# Mutations in a nanobody directed at UPF0102 protein KC678_05415

Target, UPF0102 protein KC678_05415 from a Candidatus Dojkabacteria bacterium: MDTRLQGGVFEYIACKYLQRKGYKLIQKNFYTKVGEIDLIFKDKDLTIFVEVKGLTKSFNNLLETVSKRKKKRLLATIYKWLLVNNKQDTFWRIDFLGIILKENKYIVTHIQNIDMNSI

Starting nanobody, numbered sequentially along the chain: QVQLQESGGGLVQAGDSLRLSCAASGRYGSRFDMGWFRQAPGKEREFVAASPDDAAYGDSVKGRFTISRNNAKNTVYLQMNSLKPEDTAVYYCVALFPDLNENEEEGVVYIYWGQGTQVTVSS

Structure prediction before any mutation:
């Protein structure tokens, strides 16, 4: 299944959720040869790199296992973004949004500031 | 309950313009965010435009489509200029209500879809 097409709705939901929290969208979908960043926001001087994951089933254990590999690719992609945008000296963090569809609502779980040292 | 009714679709020639409307009924007033998606035959639903607080557009329609909103009528509009055959699709209005209650780690986003309106662009 092509997760990019399904991800369009999840990205839309994630954008509106984060904007309602007061964050400002900088960019969607930054790609490199090694990975991609789903959403990039700012909160004042803080740059927030966001991964959005649609959930069809319970996901906690799988997320932690897959997240180790995804964290390495995401980090490499983040460093590329910081270089291209001349933002090497700015503060930044990584967040995950897990989104589960139930009937006509989405349950959004926002995990802020993923610890890259636990790779 | 929220109901969304799209209108303004039809058959047009390449280069023409169309204006879609989506009227909301029900009890959220102007508190929800509105936007447009589209679905071409055999394809997945594609983001088109999001409501004007942070007006955003899909890459394929940027510069040609404009979203606007009349809060008094609880209606969102999509002005589609310079239409191309690849814009042929069913266009869906969407409304979102992010409920950021007391739990900072968890939130609920309510979503409502319209029934869709067909836009067909002939060459």
């Amino acid at each position: 299944m092509d997760t990019r097409l399904q991800g369009g709705v999840f990205e839309y939901i994630a954008c509106k959720y984060l904007q309602r929290k007061g964050y400002k969208l900088i960019q969607k979908n930054f790609y490199t040869k090694v990975g991609e960043i789903d959403l990039i926001f700012k909160d004042k001087d803080l740059t927030i790199f966001v991964e959005v994951k649609g959930l069809t089933k319970s996901f906690n254990n799988l997320l932690e296992t897959v997240s180790k590999r995804k964290k390495k690719r995401l980090l490499a992609t983040i460093y590329k973004w910081l270089l291209v945008n001349n933002k090497q000296d700015t503060f930044w963090r990584i967040d995950f949004l897990g989104i589960i569809l139930k009937e006509n609502k989405y349950i959004v779980t926002h995990i802020q500031n993923i610890d890259m040292n636990s790779i | 309950q929220v109901q969304l009714q799209e209108s303004g679709g039809g058959l047009v020639q390449a280069g023409d313009s169309l204006r879609l409307s989506c009227a909301a009924s029900g009890r959220y007033g102007s508190r929800f965010d509105m936007g447009w998606f589209r679905q071409a035959p055999g394809k997945e639903r594609e983001f088109v435009a999001a409501s004007p607080d942070d007006a955003a557009y899909g890459d394929s329609v940027k510069g040609r489509f404009t979203i606007s909103r009349n809060n008094a009528k609880n209606t969102v509009y999509l002005q589609m200029n310079s239409l191309k055959p690849e814009d042929t699709a069913v266009y869906y209005c969407v409304a979102l209500f992010p409920d950021l209650n007391e739990n900072e780690e968890e939130g609920v986003v309510y979503i409502y879809w319209g029934q869709g309106t067909q836009v067909t662009v002939s060459s």

All structures and binding effects described here are computed predictions, not measurements.

1. The first design changes Y to D at position 110 of the binder, in CDR3, where the tyrosine rests against target K105. The predicted effect on binding is strongly detrimental, and the starting design is kept. No reliable complex emerges, so the cause is uncertain, although a short, charged side chain may be a poor substitute for the ring's packing against the lysine.

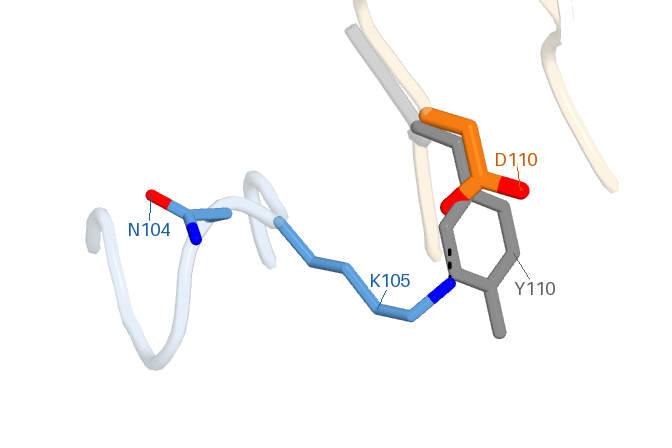
Y to D at binder position 110, with the old side chain in gray, the new one in orange, and target N104 and K105 in blue. These views use one predicted model apiece and draw its polar contacts as dashes; the description keeps to bonds found in a majority of the models.

2. This design changes P to W at position 98 in CDR3. The proline packs against target R20 and hydrogen-bonds to it through the backbone. With tryptophan in place, predicted affinity rises, and this becomes the best design so far. The indole lies against target K16, Y17 and R20, while binder L100 gives up its contacts in that area. A broad aromatic face probably suits the tyrosine ring and the long hydrocarbon stems of lysine and arginine.

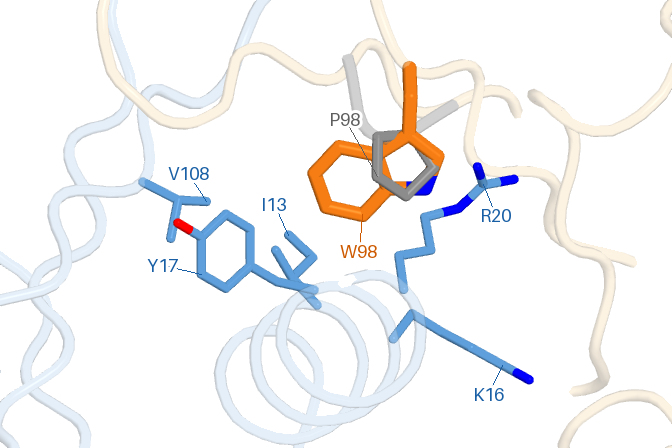
P to W at binder position 98, with target I13, K16, Y17, R20 and V108.

3. The mutation is L to A at position 96, a CDR3 residue that fits against Y12, I13 and K16 on a target helix. This variant is predicted to bind less tightly than the best design so far and is set aside. Alanine only grazes target Y12, and binder V94 loses its contact with that ring. A methyl group seems too small to cover this nonpolar patch.

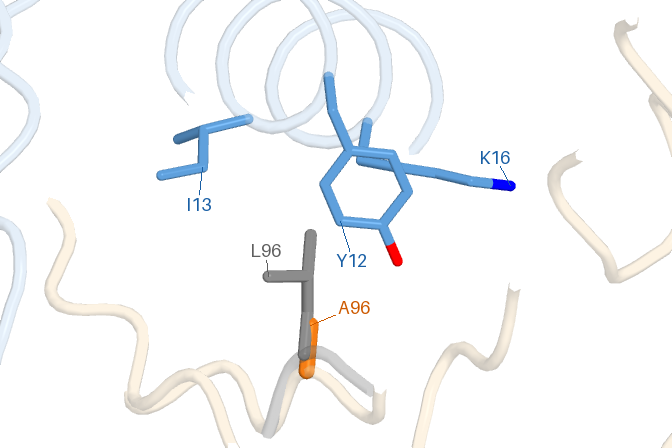
L to A at binder position 96, with target Y12, I13 and K16.

4. Three CDR1 mutations come together: R to K at position 31, D to Y at position 33 and G to K at position 35. Binder R31 and G35 lightly touch target R20 and Y12, respectively, while binder D33 packs on target K16 and forms a salt bridge with target R20. The modelled complex is likely far looser than with the best design so far, and none is retained. No dependable pose is found. The lost salt bridge and crowding near target Y12 are both plausible causes, but they cannot be separated.

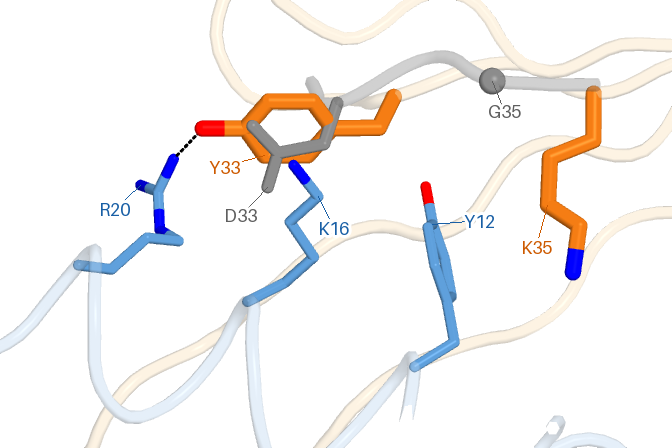
D to Y at binder position 33 and G to K at position 35, with target Y12, K16 and R20.

5. This design changes E to M at position 105, where the CDR3 glutamate just brushes target T109. If methionine is engineered in, the target is expected to find the binder a looser partner, so glutamate stays. The new residue gains a backbone hydrogen bond with target H110, and binder L100 and E106 add packing. These contacts do not explain the decline.

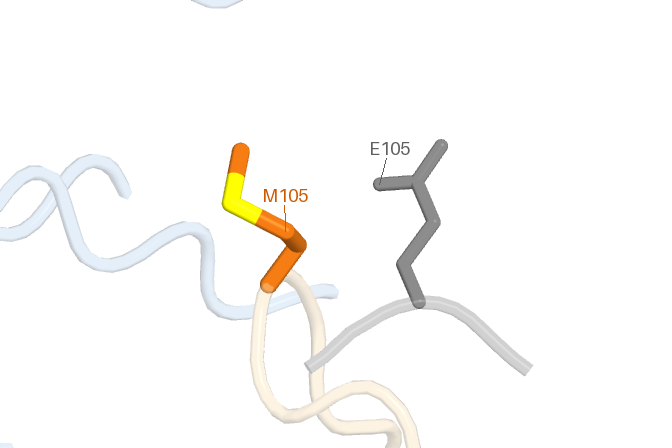
E to M at binder position 105, with the old binder overlaid on the new pose and no target residue near enough to draw.

6. The mutation is I to Y at position 111 in CDR3, where isoleucine packs against target Y106. The model suggests that it severely hinders recognition, and it is dropped. The binder has no convincing placement to inspect, but the longer, hydroxyl-tipped ring may not fit where a compact aliphatic group does.

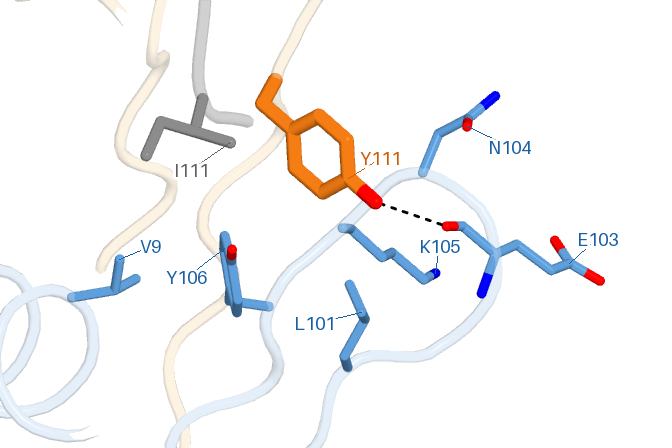
I to Y at binder position 111, with target V9, L101 and E103 through Y106.

7. This design combines L to F at position 96, E to T at position 106 and Y to D at position 110. The leucine contacts target Y12, I13 and K16, the glutamate skims target V108 and T109, and the tyrosine rests on target K105. The predicted effect on binding is neutral, and the best design so far stands. The pose shifts: phenylalanine packs only on target Y12, threonine makes glancing contacts, and aspartate forms a salt bridge with target K105. The aspartate that was so costly in design 1 is tolerated here, suggesting that its effect depends on the surrounding residues and pose.

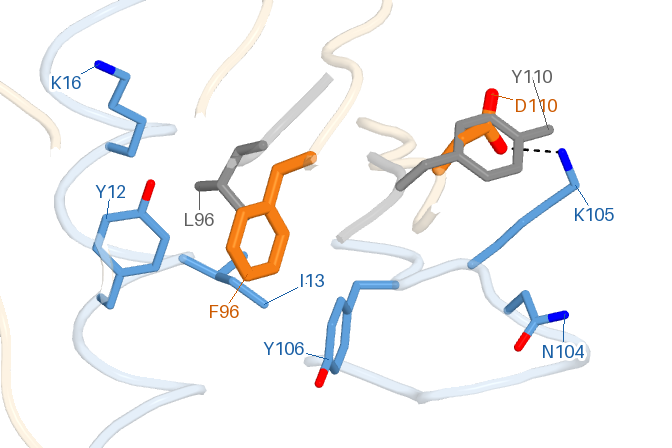
L to F at binder position 96 and Y to D at position 110, with target Y12, I13, K16 and N104 through Y106.

8. The mutation is Y to W at position 110, replacing the ring that lies on target K105. With this change, predicted affinity falls, and tyrosine is kept. Tryptophan still packs on the lysine, but binder D33 and F37 lose their packing on target K16 and Y12. The extra bulk may disturb the fit elsewhere without reaching any new partner.

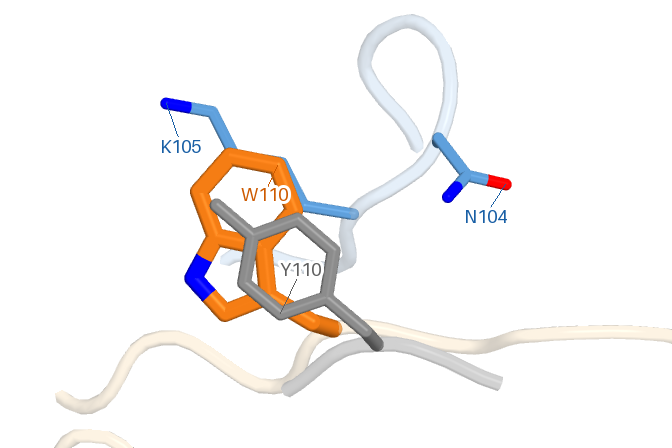
Y to W at binder position 110, with target N104 and K105.

9. This design changes F to L at position 32, a CDR1 residue in only faint contact with target R20. The variant is predicted to bind less tightly than the best design so far and is not adopted. Leucine makes no consistent target contact, and binder S30 loses its backbone hydrogen bond to target R20. The phenylalanine may help hold the loop in shape.

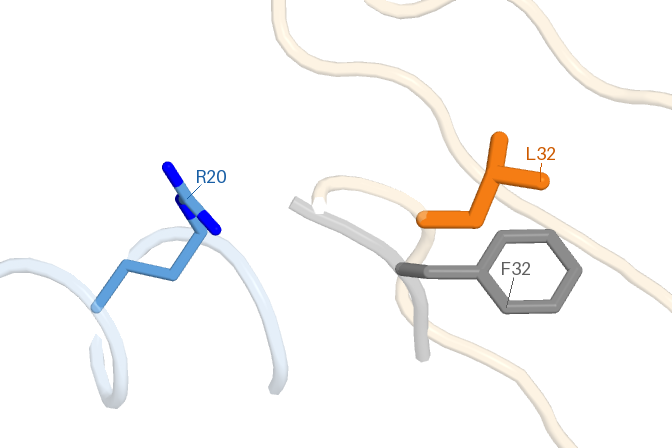
F to L at binder position 32, with target R20.

10. The mutation is E to G at position 104, a CDR3 residue with no persistent target contact. The modelled complex is likely much tighter, making this the best design so far. Glycine also stays clear of the target, but binder E106 gains a salt bridge with target R20, binder V109 packs on target I13, and the backbone of binder G35 hydrogen-bonds to target Y12. Added flexibility, or one less charge in an acidic stretch, may let the loop settle more favorably.

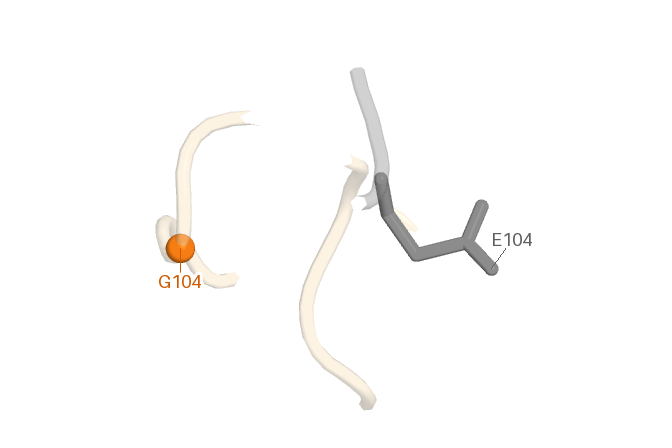
E to G at binder position 104, with the old binder overlaid on the new pose and no target residue near enough to draw.

11. This design changes W to Q at position 98, where the indole covers target K16, Y17 and R20. With glutamine there, the target is expected to find the binder a looser partner, so tryptophan remains. Glutamine hydrogen-bonds to the backbone of target K16 and packs only on target R20, while binder D33 loses its salt bridge to that arginine. One polar bond apparently cannot replace the broad aromatic contact.

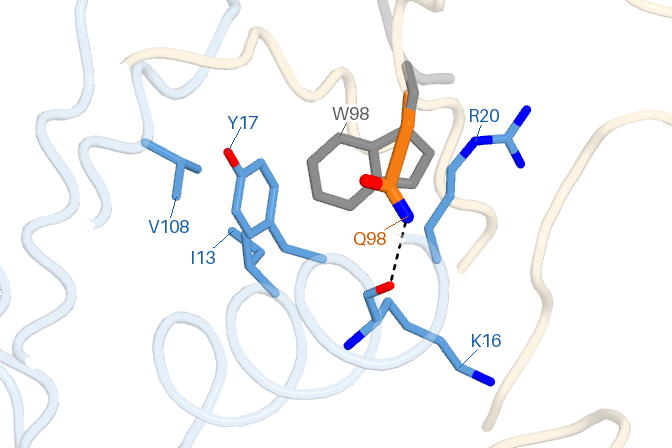
W to Q at binder position 98, with target I13, K16, Y17, R20 and V108.

12. This design changes S to G at position 51 and A to Y at position 56, both in CDR2, and G to A at position 107 in CDR3. The serine hydrogen-bonds to target K16, the alanine grazes target L25, and the glycine pairs its backbone with that of target V108. The model suggests that the combination enhances recognition, and all three pass into the best design so far. Binder G51 has no steady contact, A107 keeps the backbone bond, and Y56 spreads across target C15, Q19, L25 and K28. That added packing is a plausible contributor, although no mutation is isolated.

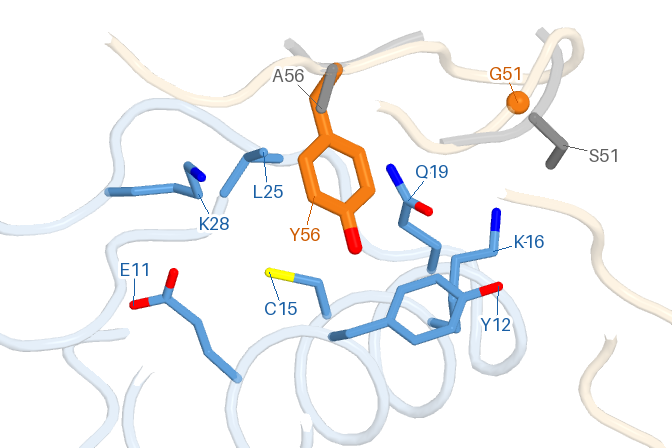
A to Y at binder position 56 and S to G at position 51, with target residues including C15, K16, Q19, L25 and K28.

13. The mutations are D to N at position 54 in CDR2, Y to F at position 56 and L to I at position 96. The aspartate packs on and hydrogen-bonds with target Q19 and forms a salt bridge with target K24. The tyrosine covers target C15, Q19, L25 and K28, and the leucine meets target Y12, I13 and K16. The predicted effect on binding is detrimental, and the set is discarded. Asparagine only brushes target K16, phenylalanine packs on target Y12, C15 and K28, and isoleucine retains only target Y12. Lost charge pairing and altered packing could each contribute.

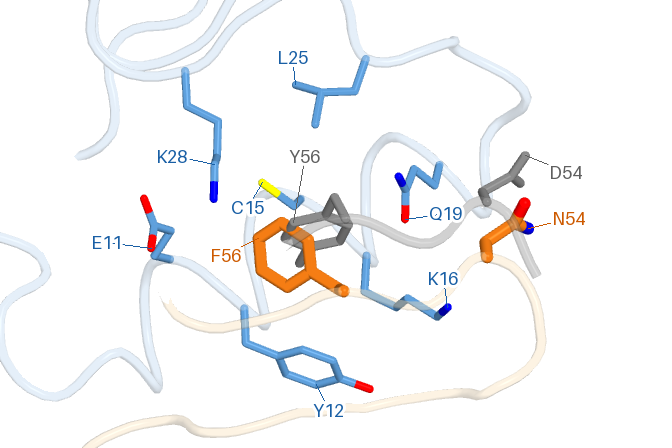
Y to F at binder position 56 and D to N at position 54, with target residues including Y12, C15, K16, Q19, L25 and K28.

14. This design changes D to I at position 54, L to A at position 96 and Y to I at position 110. The original residues engage target Q19 and K24, the patch around target I13, and target N104 and K105, respectively. With all three in the binder, predicted affinity falls sharply, and none is kept. Each replacement holds just one target partner: Q19, Y12 and K105, in that order. The alanine was already unfavorable alone in design 3, and the missing salt bridge may add to the cost.

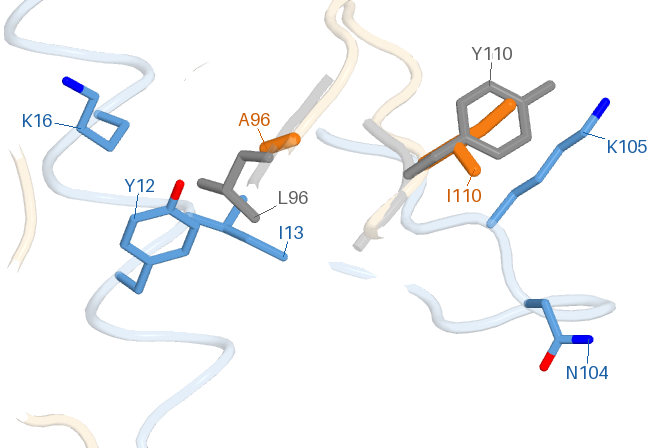
L to A at binder position 96 and Y to I at position 110, with target Y12, I13, K16, N104 and K105.

15. The mutation is L to V at position 96, again replacing the side chain that spans target Y12, I13 and K16. This variant is predicted to bind less tightly than the best design so far, so leucine stays. Valine packs on target Y12 alone, as alanine, isoleucine and phenylalanine did at most. Leucine's particular reach and shape seem to matter beyond simple hydrophobicity.

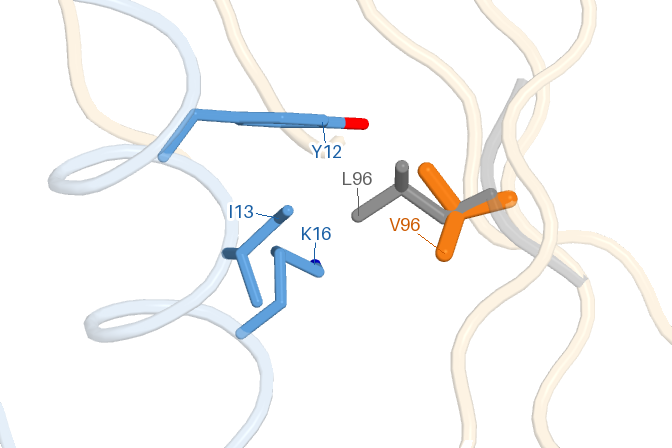
L to V at binder position 96, with target Y12, I13 and K16.

16. This design changes M to L at position 34 in CDR1, D to H at position 54 and Y to L at position 110. The methionine skims target Y12, the aspartate engages target Q19 and K24, and the tyrosine packs on target N104 and K105. The modelled complex is likely looser, and the best design so far is unchanged. Binder L34 still skims the ring, and L110 keeps only target K105. Histidine preserves the backbone hydrogen bond to target Q19 but loses the salt bridge, one possible cause among several.

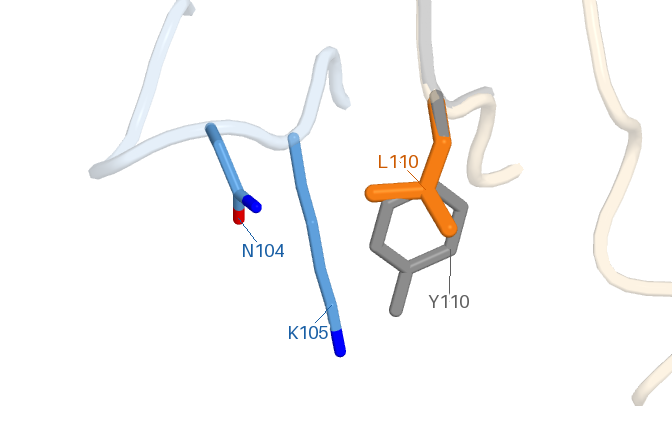
Y to L at binder position 110, with target N104 and K105.

17. The mutation is Y to Q at position 110, where the ring contacts target N104 and K105. With glutamine engineered in, the target is expected to find the binder an essentially unchanged partner, and tyrosine is retained. Glutamine still packs along target K105, suggesting that this contact does not require an aromatic ring.

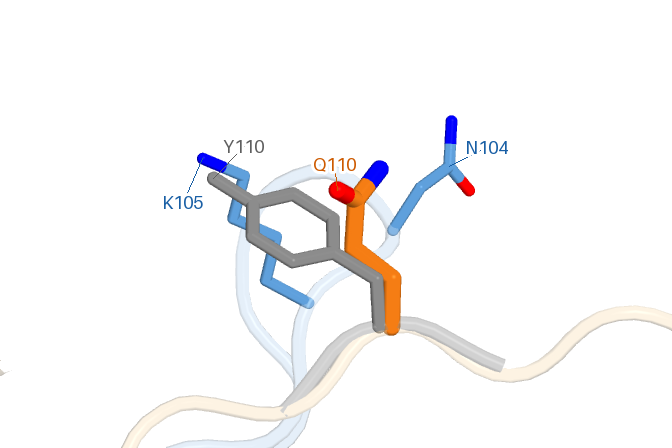
Y to Q at binder position 110, with target N104 and K105.

The best design overall is design 12, which has a confidently modelled interface and is predicted to bind far better than the start. It carries S to G at position 51, A to Y at 56, P to W at 98, E to G at 104 and G to A at 107.

Final sequence: QVQLQESGGGLVQAGDSLRLSCAASGRYGSRFDMGWFRQAPGKEREFVAAGPDDAYYGDSVKGRFTISRNNAKNTVYLQMNSLKPEDTAVYYCVALFWDLNENGEEAVVYIYWGQGTQVTVSS

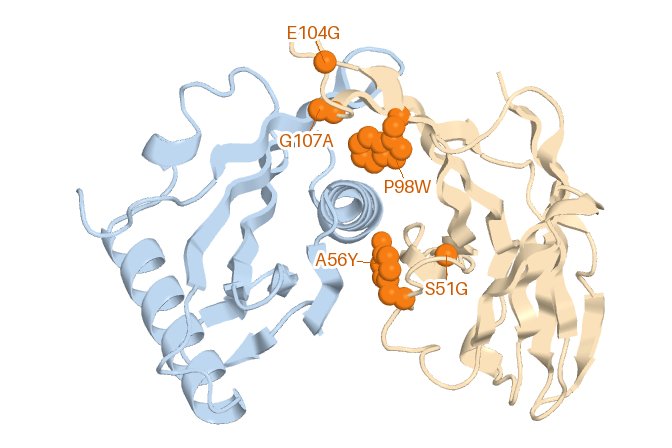
The whole final complex, with the target in pale blue, the binder in pale orange and side chains that differ from the start as orange spheres.

The predictions favor a binder that covers the target helix with well-fitted nonpolar groups: leucine at position 96 against target Y12, I13 and K16, and tryptophan at 98 over target K16, Y17 and R20. Binder F37, F47 and V94 surround target Y12, and binder Y56 extends the contact to target L25 and K28. Acidic side chains at binder positions 33, 54 and 106 complement target K16, R20 and K24, although the evidence for these and for binder Y56 comes from contacts and combined mutations.

Along the target strand, the favored binder makes backbone hydrogen bonds from positions 107 and 109, places a compact isoleucine at 111 against target Y106, and offers tyrosine or glutamine at 110 to target K105. Away from direct packing, the predictions favor glycine at binder position 104 and keeping F32 and E105. They disfavor smaller residues at 96, glutamine at 98, tyrosine at 111, tryptophan or an unaccompanied change to aspartate at 110, and the tested combinations that remove the charge at 33 or 54.